The target was glutamine cyclotransferase from Aerococcaceae.

Target sequence: MKRKKSLLAFLMIASLCQPATTWAAEVDLLDKYPVKTPLFTQGLELDPTGKELILGTGLEGKSQLGKFNLQSGELEDAQNLPNNYFGEGITFTPNALWQLTWKEKKVLKRDPKTFEILDEIDINTEGWGICYDPDEKVIWRSDGTSTLYKHDPETFELLGQVKIMNGKLAASKLNELEWANGHIYANRLYRDEILKIDLASESVVETYDVRPMLDQTLNEEEIASVDTLNGIAHIEGDEFYITGKLYPYIYKVRLK

Starting minibinder sequence: MEKPKDELKVWRLMYKILKEEGISIGISDELEAAIDQAFAQIKDNILYIDYKGKTYRVDLRKL

Folding the sequences together gives this model.
């Protein structure tokens, strides 16, 4: 009888002592949609109806915001950013579409239906990624560090900040952000992964390795030409659109 | 962010090497820290990346 209790206790201890080393969770490829003209994607978001895929591009003097047509592979109804602004992440709130700028350190408040720029607001750091938490009704923003900044969704007033940890290390270079199912999903600059962030613990709780999907879907010439993984749009449940800078596809994936 | 930087190229190279050696990256921030330290100590365009008990030599001129 003692050996059974010891074996059961050993199995319970082994379960509790599972490696702290996290193996990247798999990305399930559901579909892919050709991108006909390379885009320097900095923001990707479904509109509030879930019917329009909104895409923002970067590059100084070339930055745009428009509707990406998944069937044609074209960015449609594109609007140029003013004053050579470098476009960054985008998110919808109930009353606006918000678009960050990079070194200009501004956020553009846009009409959520026409996308016309209604206001420009100064921010304290470079703009990288942005998302909206509809449960707490706050905006979260990244700036390429391990810090996320919290903002009022009406005024964009800075309300606070948190530092995100991945184990013992700061989760550096946080880029594009997406809110889904109580978590922030994040790109990191120059990394082929997506982080799942739990704000309550201020920690990465899952990492999704995108590289196997890229290896399966891109030839050698395409792999050599694509830039960083960047752009996350929540569809529903655990389904997302993801893409990257100069990617030949927008991918539909499941992040379990 | 107009074209891939040496950091992206080095990360993708290390991913390929570690996959071929059957070494899991695990928490990717550990490999990033090793790469960042190698860049801070770079000499003659050569990186020495210390990761999981091995040292990897990368010549930036060959990327």
């Amino acid at each position: 009888m003692k050996r059974k209790k010891s074996l059961l206790a050993f199995l319970m201890i082994a379960s509790l002592c599972q490696p702290a080393t996290t193996w990247a969770a798999e990305v399930d490829l559901l579909d892919k949609y050709p991108v006909k003209t390379p885009l320097f994607t900095q923001g990707l978001e479904l509109d509030p109806t879930g019917k329009e895929l909104i895409l923002g591009t970067g590059l100084e003097g070339k930055s745009q915001l428009g509707k990406f047509n998944l069937q044609s592979g074209e960015l449609e109804d594109a609007q140029n950013l003013p004053n050579n602004y470098f476009g960054e992440g985008i998110t919808f709130t109930p009353n606006a579409l918000w678009q960050l700028t990079w070194k200009e350190k501004k956020v553009l408040k846009r009409d959520p239906k026409t996308f016309e720029i209604l206001d420009e607001i100064d921010i304290n750091t470079e703009g990288w990624g942005i998302c909206y938490d509809p449960d707490e009704k706050v905006i979260w923003r990244s700036d390429g560090t391990s810090t996320l900044y919290k903002h009022d969704p009406e005024t964009f007033e800075l309300l606070g900040q948190v530092k995100i940890m991945n184990g013992k290390l700061a989760a550096s270079k946080l880029n594009e952000l997406e809110w889904a199912n109580g978590h922030i999903y994040a790109n990191r600059l120059y990394r082929d992964e997506i982080l799942k962030i739990d704000l309550a613990s201020e920690s990465v709780v899952e990492t999704y390795d995108v590289r196997p999907m890229l290896d399966q879907t891109l030839n050698e010439e395409e792999i050599a030409s694509v830039d960083t993984l960047n752009g996350i749009a929540h569809i529903e449940g655990d389904e997302f659109y993801i893409t990257g800078k100069l990617y030949p596809y927008i991918y539909k994936v499941r992040l379990k | 962010m107009e074209k891939p930087k040496d950091e992206l190229k080095v990360w993708r190279l290390m991913y390929k090497i570690l996959k071929e050696e059957g070494i899991s990256i695990g928490i990717s921030d550990e490999l990033e820290a090793a790469i960042d330290q190698a860049f801070a100590q770079i000499k003659d365009n050569i990186l020495y990346i210390d990761y999981k008990g091995k040292t990897y030599r990368v010549d930036l001129r060959k990327l």

All structures and binding effects described here were computed, and none was tested by experiment.

## Candidate 1

Binder glutamate 7, in the first helix, was changed to arginine. The glutamate had formed a salt bridge with target Lys173 and rested against target Tyr190. The change was predicted to boost binding greatly, and this candidate became the parent, the design on which further changes were made. Arg7 kept the tyrosine contact but put a positive charge beside the lysine, so its own contacts did not explain the gain. The benefit may have come from a shift in the binder's position, with binder Lys5 reaching target Asp227 and binder Arg12 hydrogen bonding to the backbone of target Ile223.

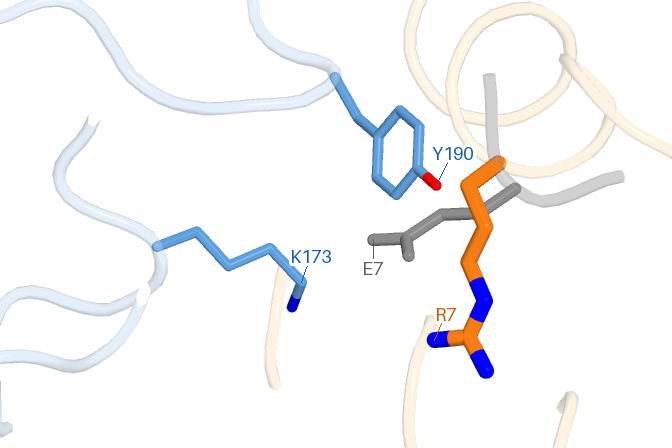
Glutamate 7 (gray) to arginine (orange), with target Lys173 and Tyr190 in blue. Each close-up shows one of several predicted models, with close polar atoms joined by dashes; a bond that most other predictions lack is treated as absent in the text.

## Candidate 2

Two changes were combined in the binder's first helix: isoleucine 17 to valine and glutamate 20 to glycine. Neither original residue had consistently touched the target. A large predicted loss followed, and the parent was kept. The complex could not be modeled reliably. Glycine may have destabilized the helix, or valine may have loosened the binder's internal packing.

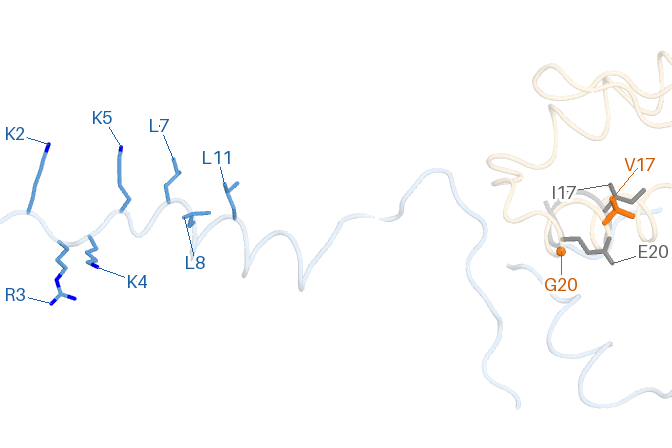
Isoleucine 17 to valine and glutamate 20 to glycine, with target residues including Lys2, Arg3 and Leu7.

## Candidate 3

In the loop between the binder's helices, isoleucine 27, which had lain against target Asn166, was changed to asparagine. This gave a predicted gain and was carried forward. Asn27 hydrogen bonded to both the side chain and the backbone of target Asn166. An amide probably suited this polar spot better than a hydrocarbon, which can make no such bonds.

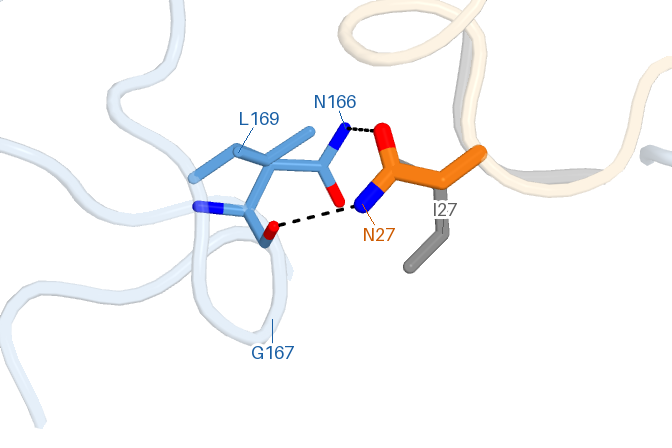
Isoleucine 27 to asparagine, with target Asn166, Gly167 and Leu169.

## Candidate 4

Binder arginine 12 was changed to lysine, and aspartate 29 to methionine. From the first helix, Arg12 had paired with target Asp192 and hydrogen bonded to target Arg211 and the backbone of Ile223, Val226 and Asp227. From the second, Asp29 had made salt bridges with target Arg188 and Arg191, hydrogen bonds with Asn166 and Ser172, and contact with Leu169 and Ala171. The pair was predicted to diminish binding sharply and was dropped. No dependable binding arrangement emerged. Lysine offers fewer hydrogen bond donors than arginine, and methionine has no charge, so either could have broken a polar network.

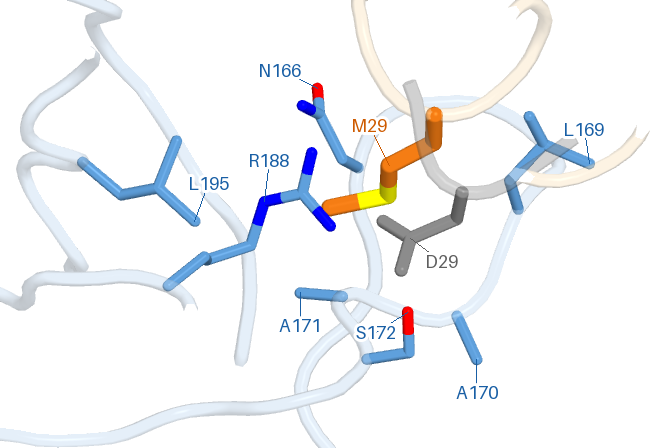
Aspartate 29 to methionine, with target residues including Asn166, Ser172 and Arg188.

## Candidate 5

Isoleucine 25, a binder loop residue that had leaned on target Trp23, was changed to serine. The predicted loss was large, and isoleucine stayed. Ser25 only grazed target Thr22, while binder Arg12 lost its bonds to the backbone of target Ile223 and Val226. Serine was probably too small and polar to cover the tryptophan ring.

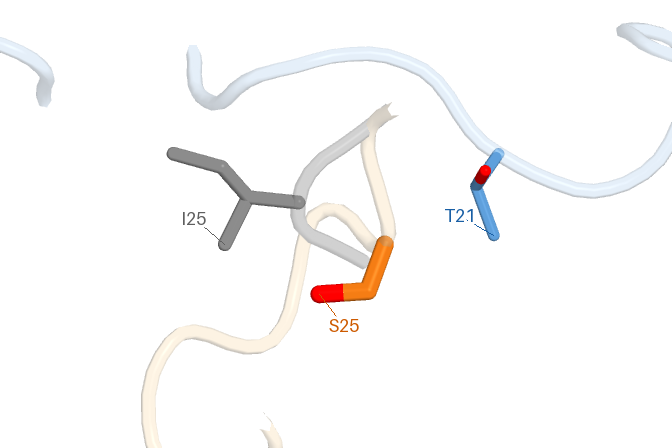
Isoleucine 25 to serine near target Thr21, with the parent binder superimposed on the new pose.

## Candidate 6

Binder aspartate 29, the partner of target Arg188, Arg191, Asn166 and Ser172, was changed to proline. Predicted binding fell steeply, leaving the parent in place. Pro29 touched only target Leu169, and the binder shifted. Binder Glu32 picked up salt bridges to both arginines, apparently without compensating. Proline lacks both a carboxylate and a backbone amide hydrogen, which likely made it a poor match for this basic, polar site.

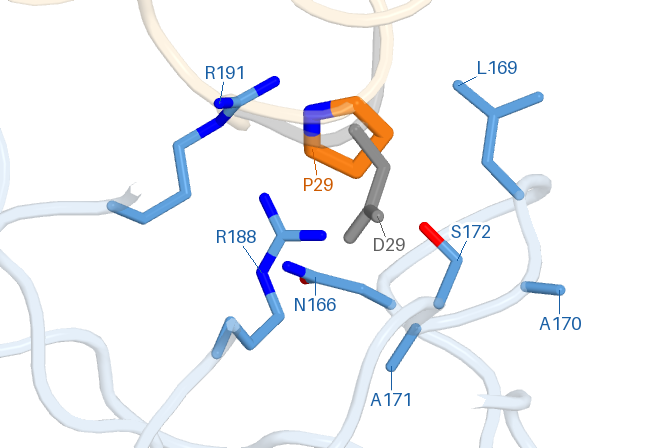
Aspartate 29 to proline, with target residues including Leu169, Arg188 and Arg191.

## Candidate 7

In the binder's first helix, tryptophan 11 was changed to lysine. Its ring had rested on target Arg191. The change was predicted to diminish binding greatly and was not kept. The binder could no longer be placed with confidence. Plausibly, a broad surface suited to arginine had given way to a charge that repelled it.

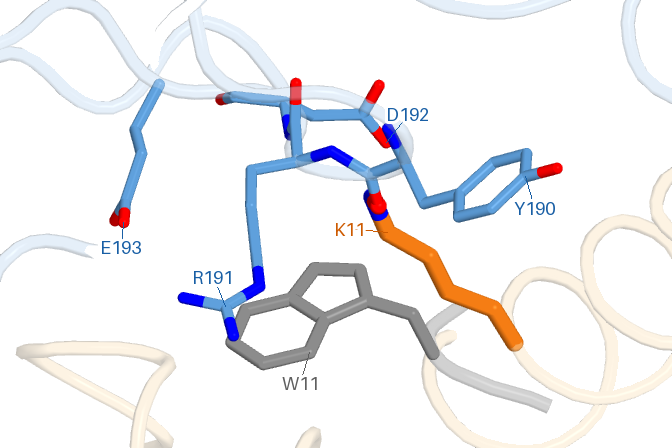
Tryptophan 11 to lysine, with target Tyr190, Arg191, Asp192 and Glu193.

## Candidate 8

One turn along, binder tyrosine 15 was changed to arginine. The tyrosine had contacted target Trp23, Asp209 and Arg211 and hydrogen bonded to the aspartate. This candidate was set aside with a large predicted loss. Arg15 formed a salt bridge with target Asp209 and still touched Arg211, but binder Arg12 lost its bonds to the backbone of target Val226 and Asp227. The aromatic ring may have provided a fit that an ion pair could not replace.

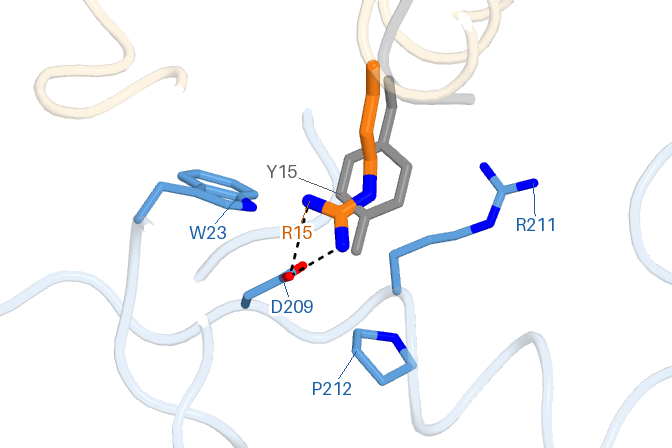
Tyrosine 15 to arginine, with target Trp23, Asp209, Arg211 and Pro212.

## Candidate 9

Binder arginine 7, which had sat against target Tyr190 and near Lys173, was changed to phenylalanine. The result was a predicted loss, so arginine remained. Phe7 still met the tyrosine, and binder Glu32 gained polar contacts, while binder Asp29 drew away from target Ala171. These mixed effects offered no clear explanation.

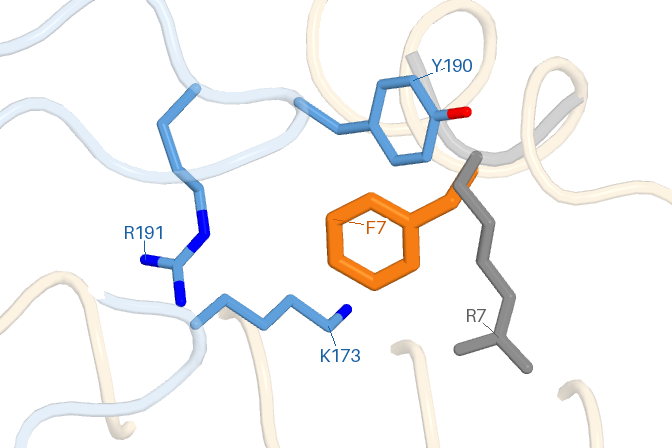
Arginine 7 to phenylalanine, with target Lys173, Tyr190 and Arg191.

## Candidate 10

Binder arginine 12 was changed to histidine. The arginine had linked target Asp192, Arg211 and the backbone of Ile223, Val226 and Asp227. Histidine was predicted to diminish binding markedly and was not adopted. His12 hydrogen bonded to target Asp192 and Arg211, without the salt bridge or the bonds to that stretch of backbone. The shorter, mostly neutral ring probably lacked the necessary reach and charge.

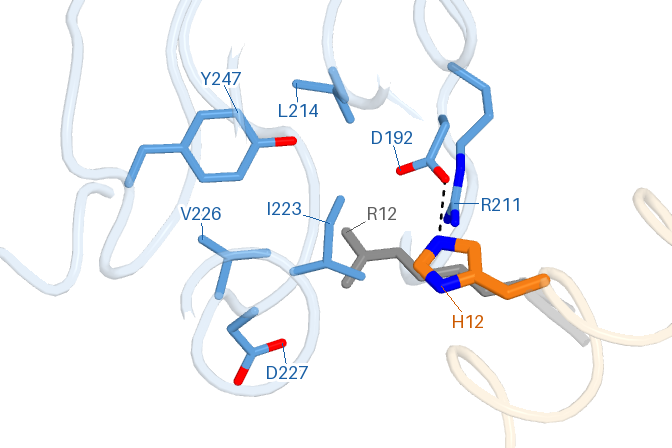
Arginine 12 to histidine, with target residues including Asp192, Arg211, Val226 and Asp227.

## Candidate 11

Binder arginine 7, the neighbor of target Tyr190 and Lys173, was changed to leucine. A large loss was predicted, and the parent stood. Leu7 preserved the tyrosine contact, but binder Tyr15 parted from target Asp209. Together with the phenylalanine result, this suggested that nonpolar contact alone was not enough at position 7.

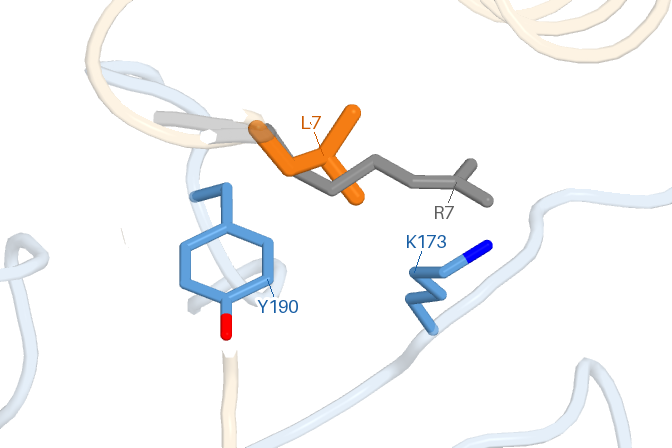
Arginine 7 to leucine, with target Lys173 and Tyr190.

## Candidate 12

Binder leucine 8 was changed to isoleucine in the first helix, and glutamate 32 to aspartate in the second. Leu8 had touched target Tyr190, Asp227 and Thr228. Glu32 had lain against target Lys173 and Arg191, forming a salt bridge with the lysine. Together the changes were predicted to boost binding, and both entered the parent.

Ile8 kept the same partners. Asp32 retained the lysine salt bridge and added one to target Arg191, along with a hydrogen bond to target Ser172. Binder Ser28 also gained a hydrogen bond to that arginine. The shorter acid may have fitted this basic patch better, although neither change was tested alone.

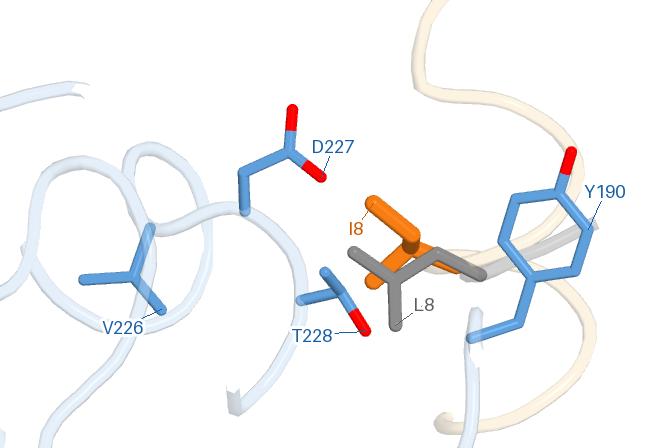
Leucine 8 to isoleucine, with target Tyr190, Val226, Asp227 and Thr228.

## Candidate 13

This candidate changed lysine 9 to glutamate and tyrosine 15 to methionine, both in the binder's first helix. Lys9 had only brushed target Ala224, whereas Tyr15 had engaged target Asp209 and Arg211. The predicted loss was large, and neither change was kept. Glu9 found no lasting partner, and Met15 touched target Trp23 instead of the tyrosine's partners. Losing the hydrogen bond to target Asp209 was a likely cause, but the charge reversal could also have contributed.

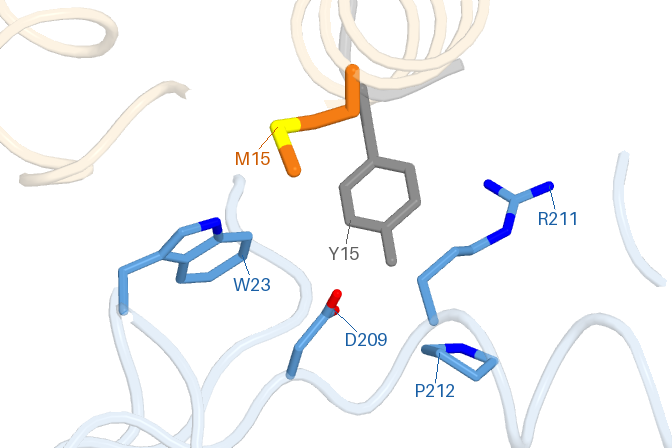
Tyrosine 15 to methionine, with target Trp23, Asp209, Arg211 and Pro212.

## Candidate 14

At the start of the binder's second helix, serine 28 was changed to tryptophan. The serine had hydrogen bonded to target Arg191 and Glu193. The change was predicted to diminish binding, so serine was retained. Trp28 kept a bond from its backbone to the arginine and spread across target Ala24, Glu193, Thr207 and Asp209. Covering this largely polar surface apparently did not repay the loss of the hydroxyl's bonds.

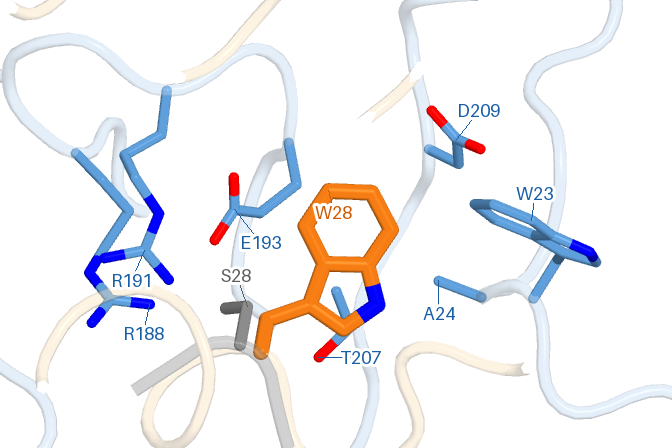
Serine 28 to tryptophan, with target residues including Ala24, Arg191, Glu193 and Asp209.

## Candidate 15

Binder tyrosine 15 was changed to aspartate, and serine 28 to arginine. The tyrosine had contacted target Asp209 and Arg211, and the serine target Arg191 and Glu193. The combination brought a large predicted loss and was discarded. New salt bridges did form, from Asp15 to target Arg211 and from Arg28 to target Glu193 and Asp209, but binder Ile25 left target Trp23. The ion pairs may have been worth less than the packing and hydrogen bonds they displaced, though each change's share was unresolved.

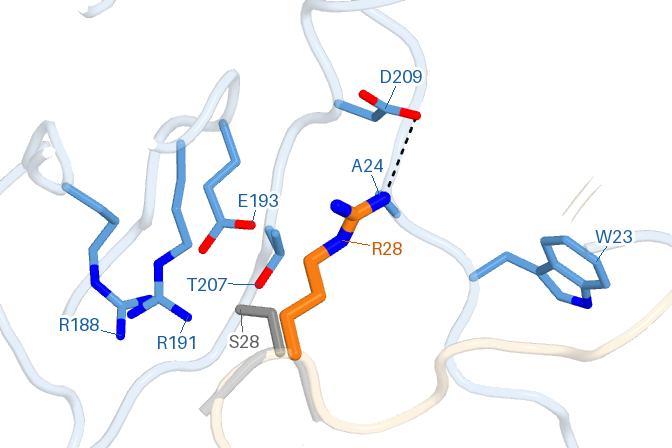
Serine 28 to arginine, with target residues including Arg191, Glu193 and Asp209.

## Candidate 16

Binder arginine 7, which in the current parent touched only target Tyr190, was changed to histidine. Predicted binding was essentially unchanged, and the parent was retained. His7 made the same contact. A full positive charge therefore seemed unnecessary, and a polar, nonacidic side chain against the tyrosine may have sufficed.

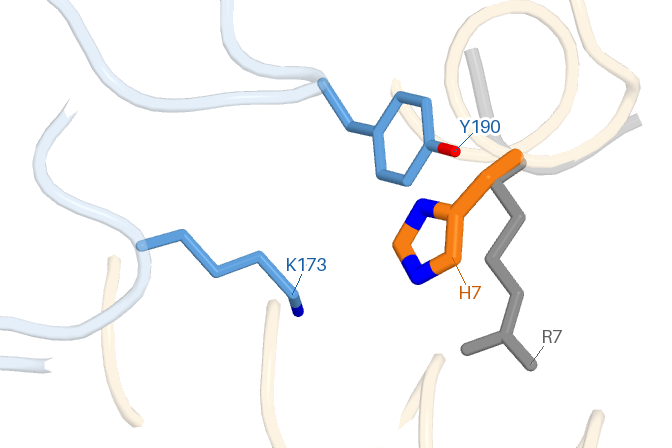
Arginine 7 to histidine, with target Lys173 and Tyr190.

## Candidate 17

Binder tyrosine 15, which had hydrogen bonded to target Asp209 and lain along Arg211, was changed to leucine. This was predicted to diminish binding severely, and tyrosine stayed. Leu15 made no persistent contact, the binder moved, and binder Arg12 lost its hydrogen bonds to target Arg211, Val226 and Asp227. The tyrosine's ring and hydroxyl probably helped seat the first helix, consistent with the predicted loss in every candidate that replaced it.

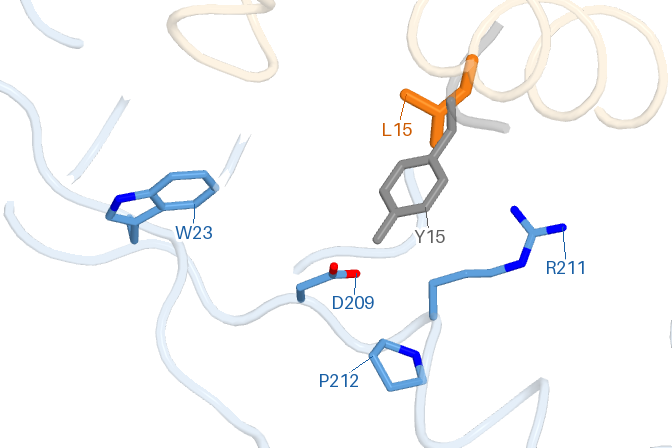
Tyrosine 15 to leucine, with target Trp23, Asp209, Arg211 and Pro212.

## Candidate 18

Binder aspartate 32 was changed to leucine. The aspartate had formed salt bridges with target Lys173 and Arg191 and a hydrogen bond with Ser172. The outcome was a large predicted loss, and the change was rejected. Leu32 lay against target Lys173, Tyr190 and Arg191 without polar bonds, and binder Asp36 lost its own salt bridge to the lysine. This basic patch appeared to need a complementary charge more than nonpolar cover.

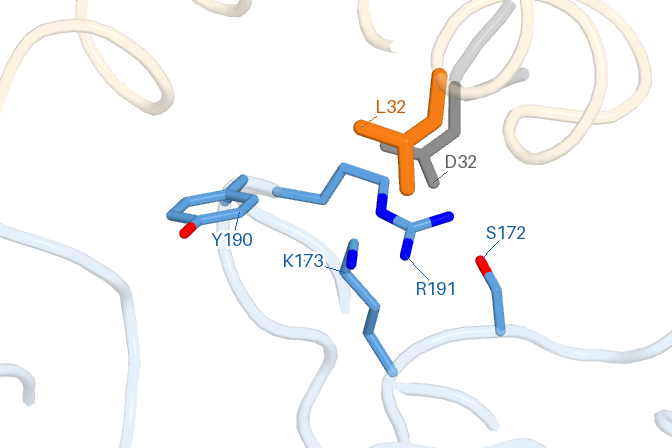
Aspartate 32 to leucine, with target Ser172, Lys173, Tyr190 and Arg191.

## Final design and target preferences

Candidate 12 was the best overall, with a confidently modeled interface and a large predicted gain over the start. It carried glutamate 7 to arginine, leucine 8 to isoleucine, isoleucine 27 to asparagine and glutamate 32 to aspartate.

Final sequence: MEKPKDRIKVWRLMYKILKEEGISIGNSDELDAAIDQAFAQIKDNILYIDYKGKTYRVDLRKL

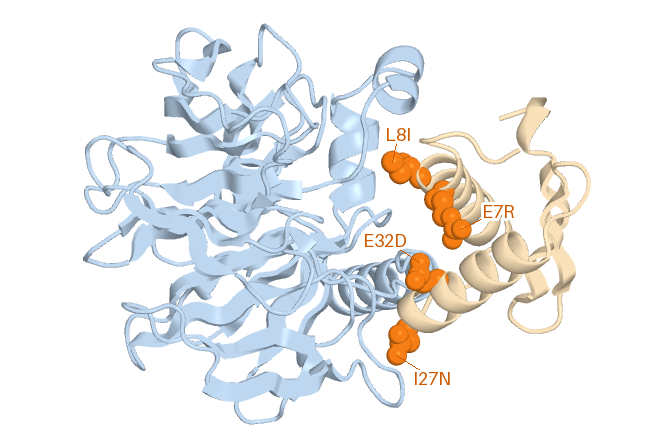
The final complex, with the target in pale blue, the binder in pale orange and side chains that differ from the start as orange spheres.

On the binder's first helix, the predictions favored arginine at position 12 to reach target Asp192 and the backbone around Val226, tyrosine at 15 to meet target Asp209 and Arg211, and tryptophan at 11 to cover target Arg191. Beside target Tyr190, arginine or histidine served best at binder position 7, and position 8 held a branched aliphatic residue throughout.

In the loop, they favored a hydrophobic side chain at 25 against target Trp23 and an amide at 27 for target Asn166. On the second helix, they favored a small hydroxyl at 28 for target Arg191 and Glu193, and acids at 29 and 32 facing the basic patch of target Lys173, Arg188 and Arg191.

The predictions argued against glutamate or purely hydrophobic residues at binder position 7, nonpolar replacements for the acids at 29 and 32, and bulk at 28. They also counseled caution with changes that might weaken a helix away from the interface, and with trading aromatic contacts or hydrogen bond networks for new salt bridges.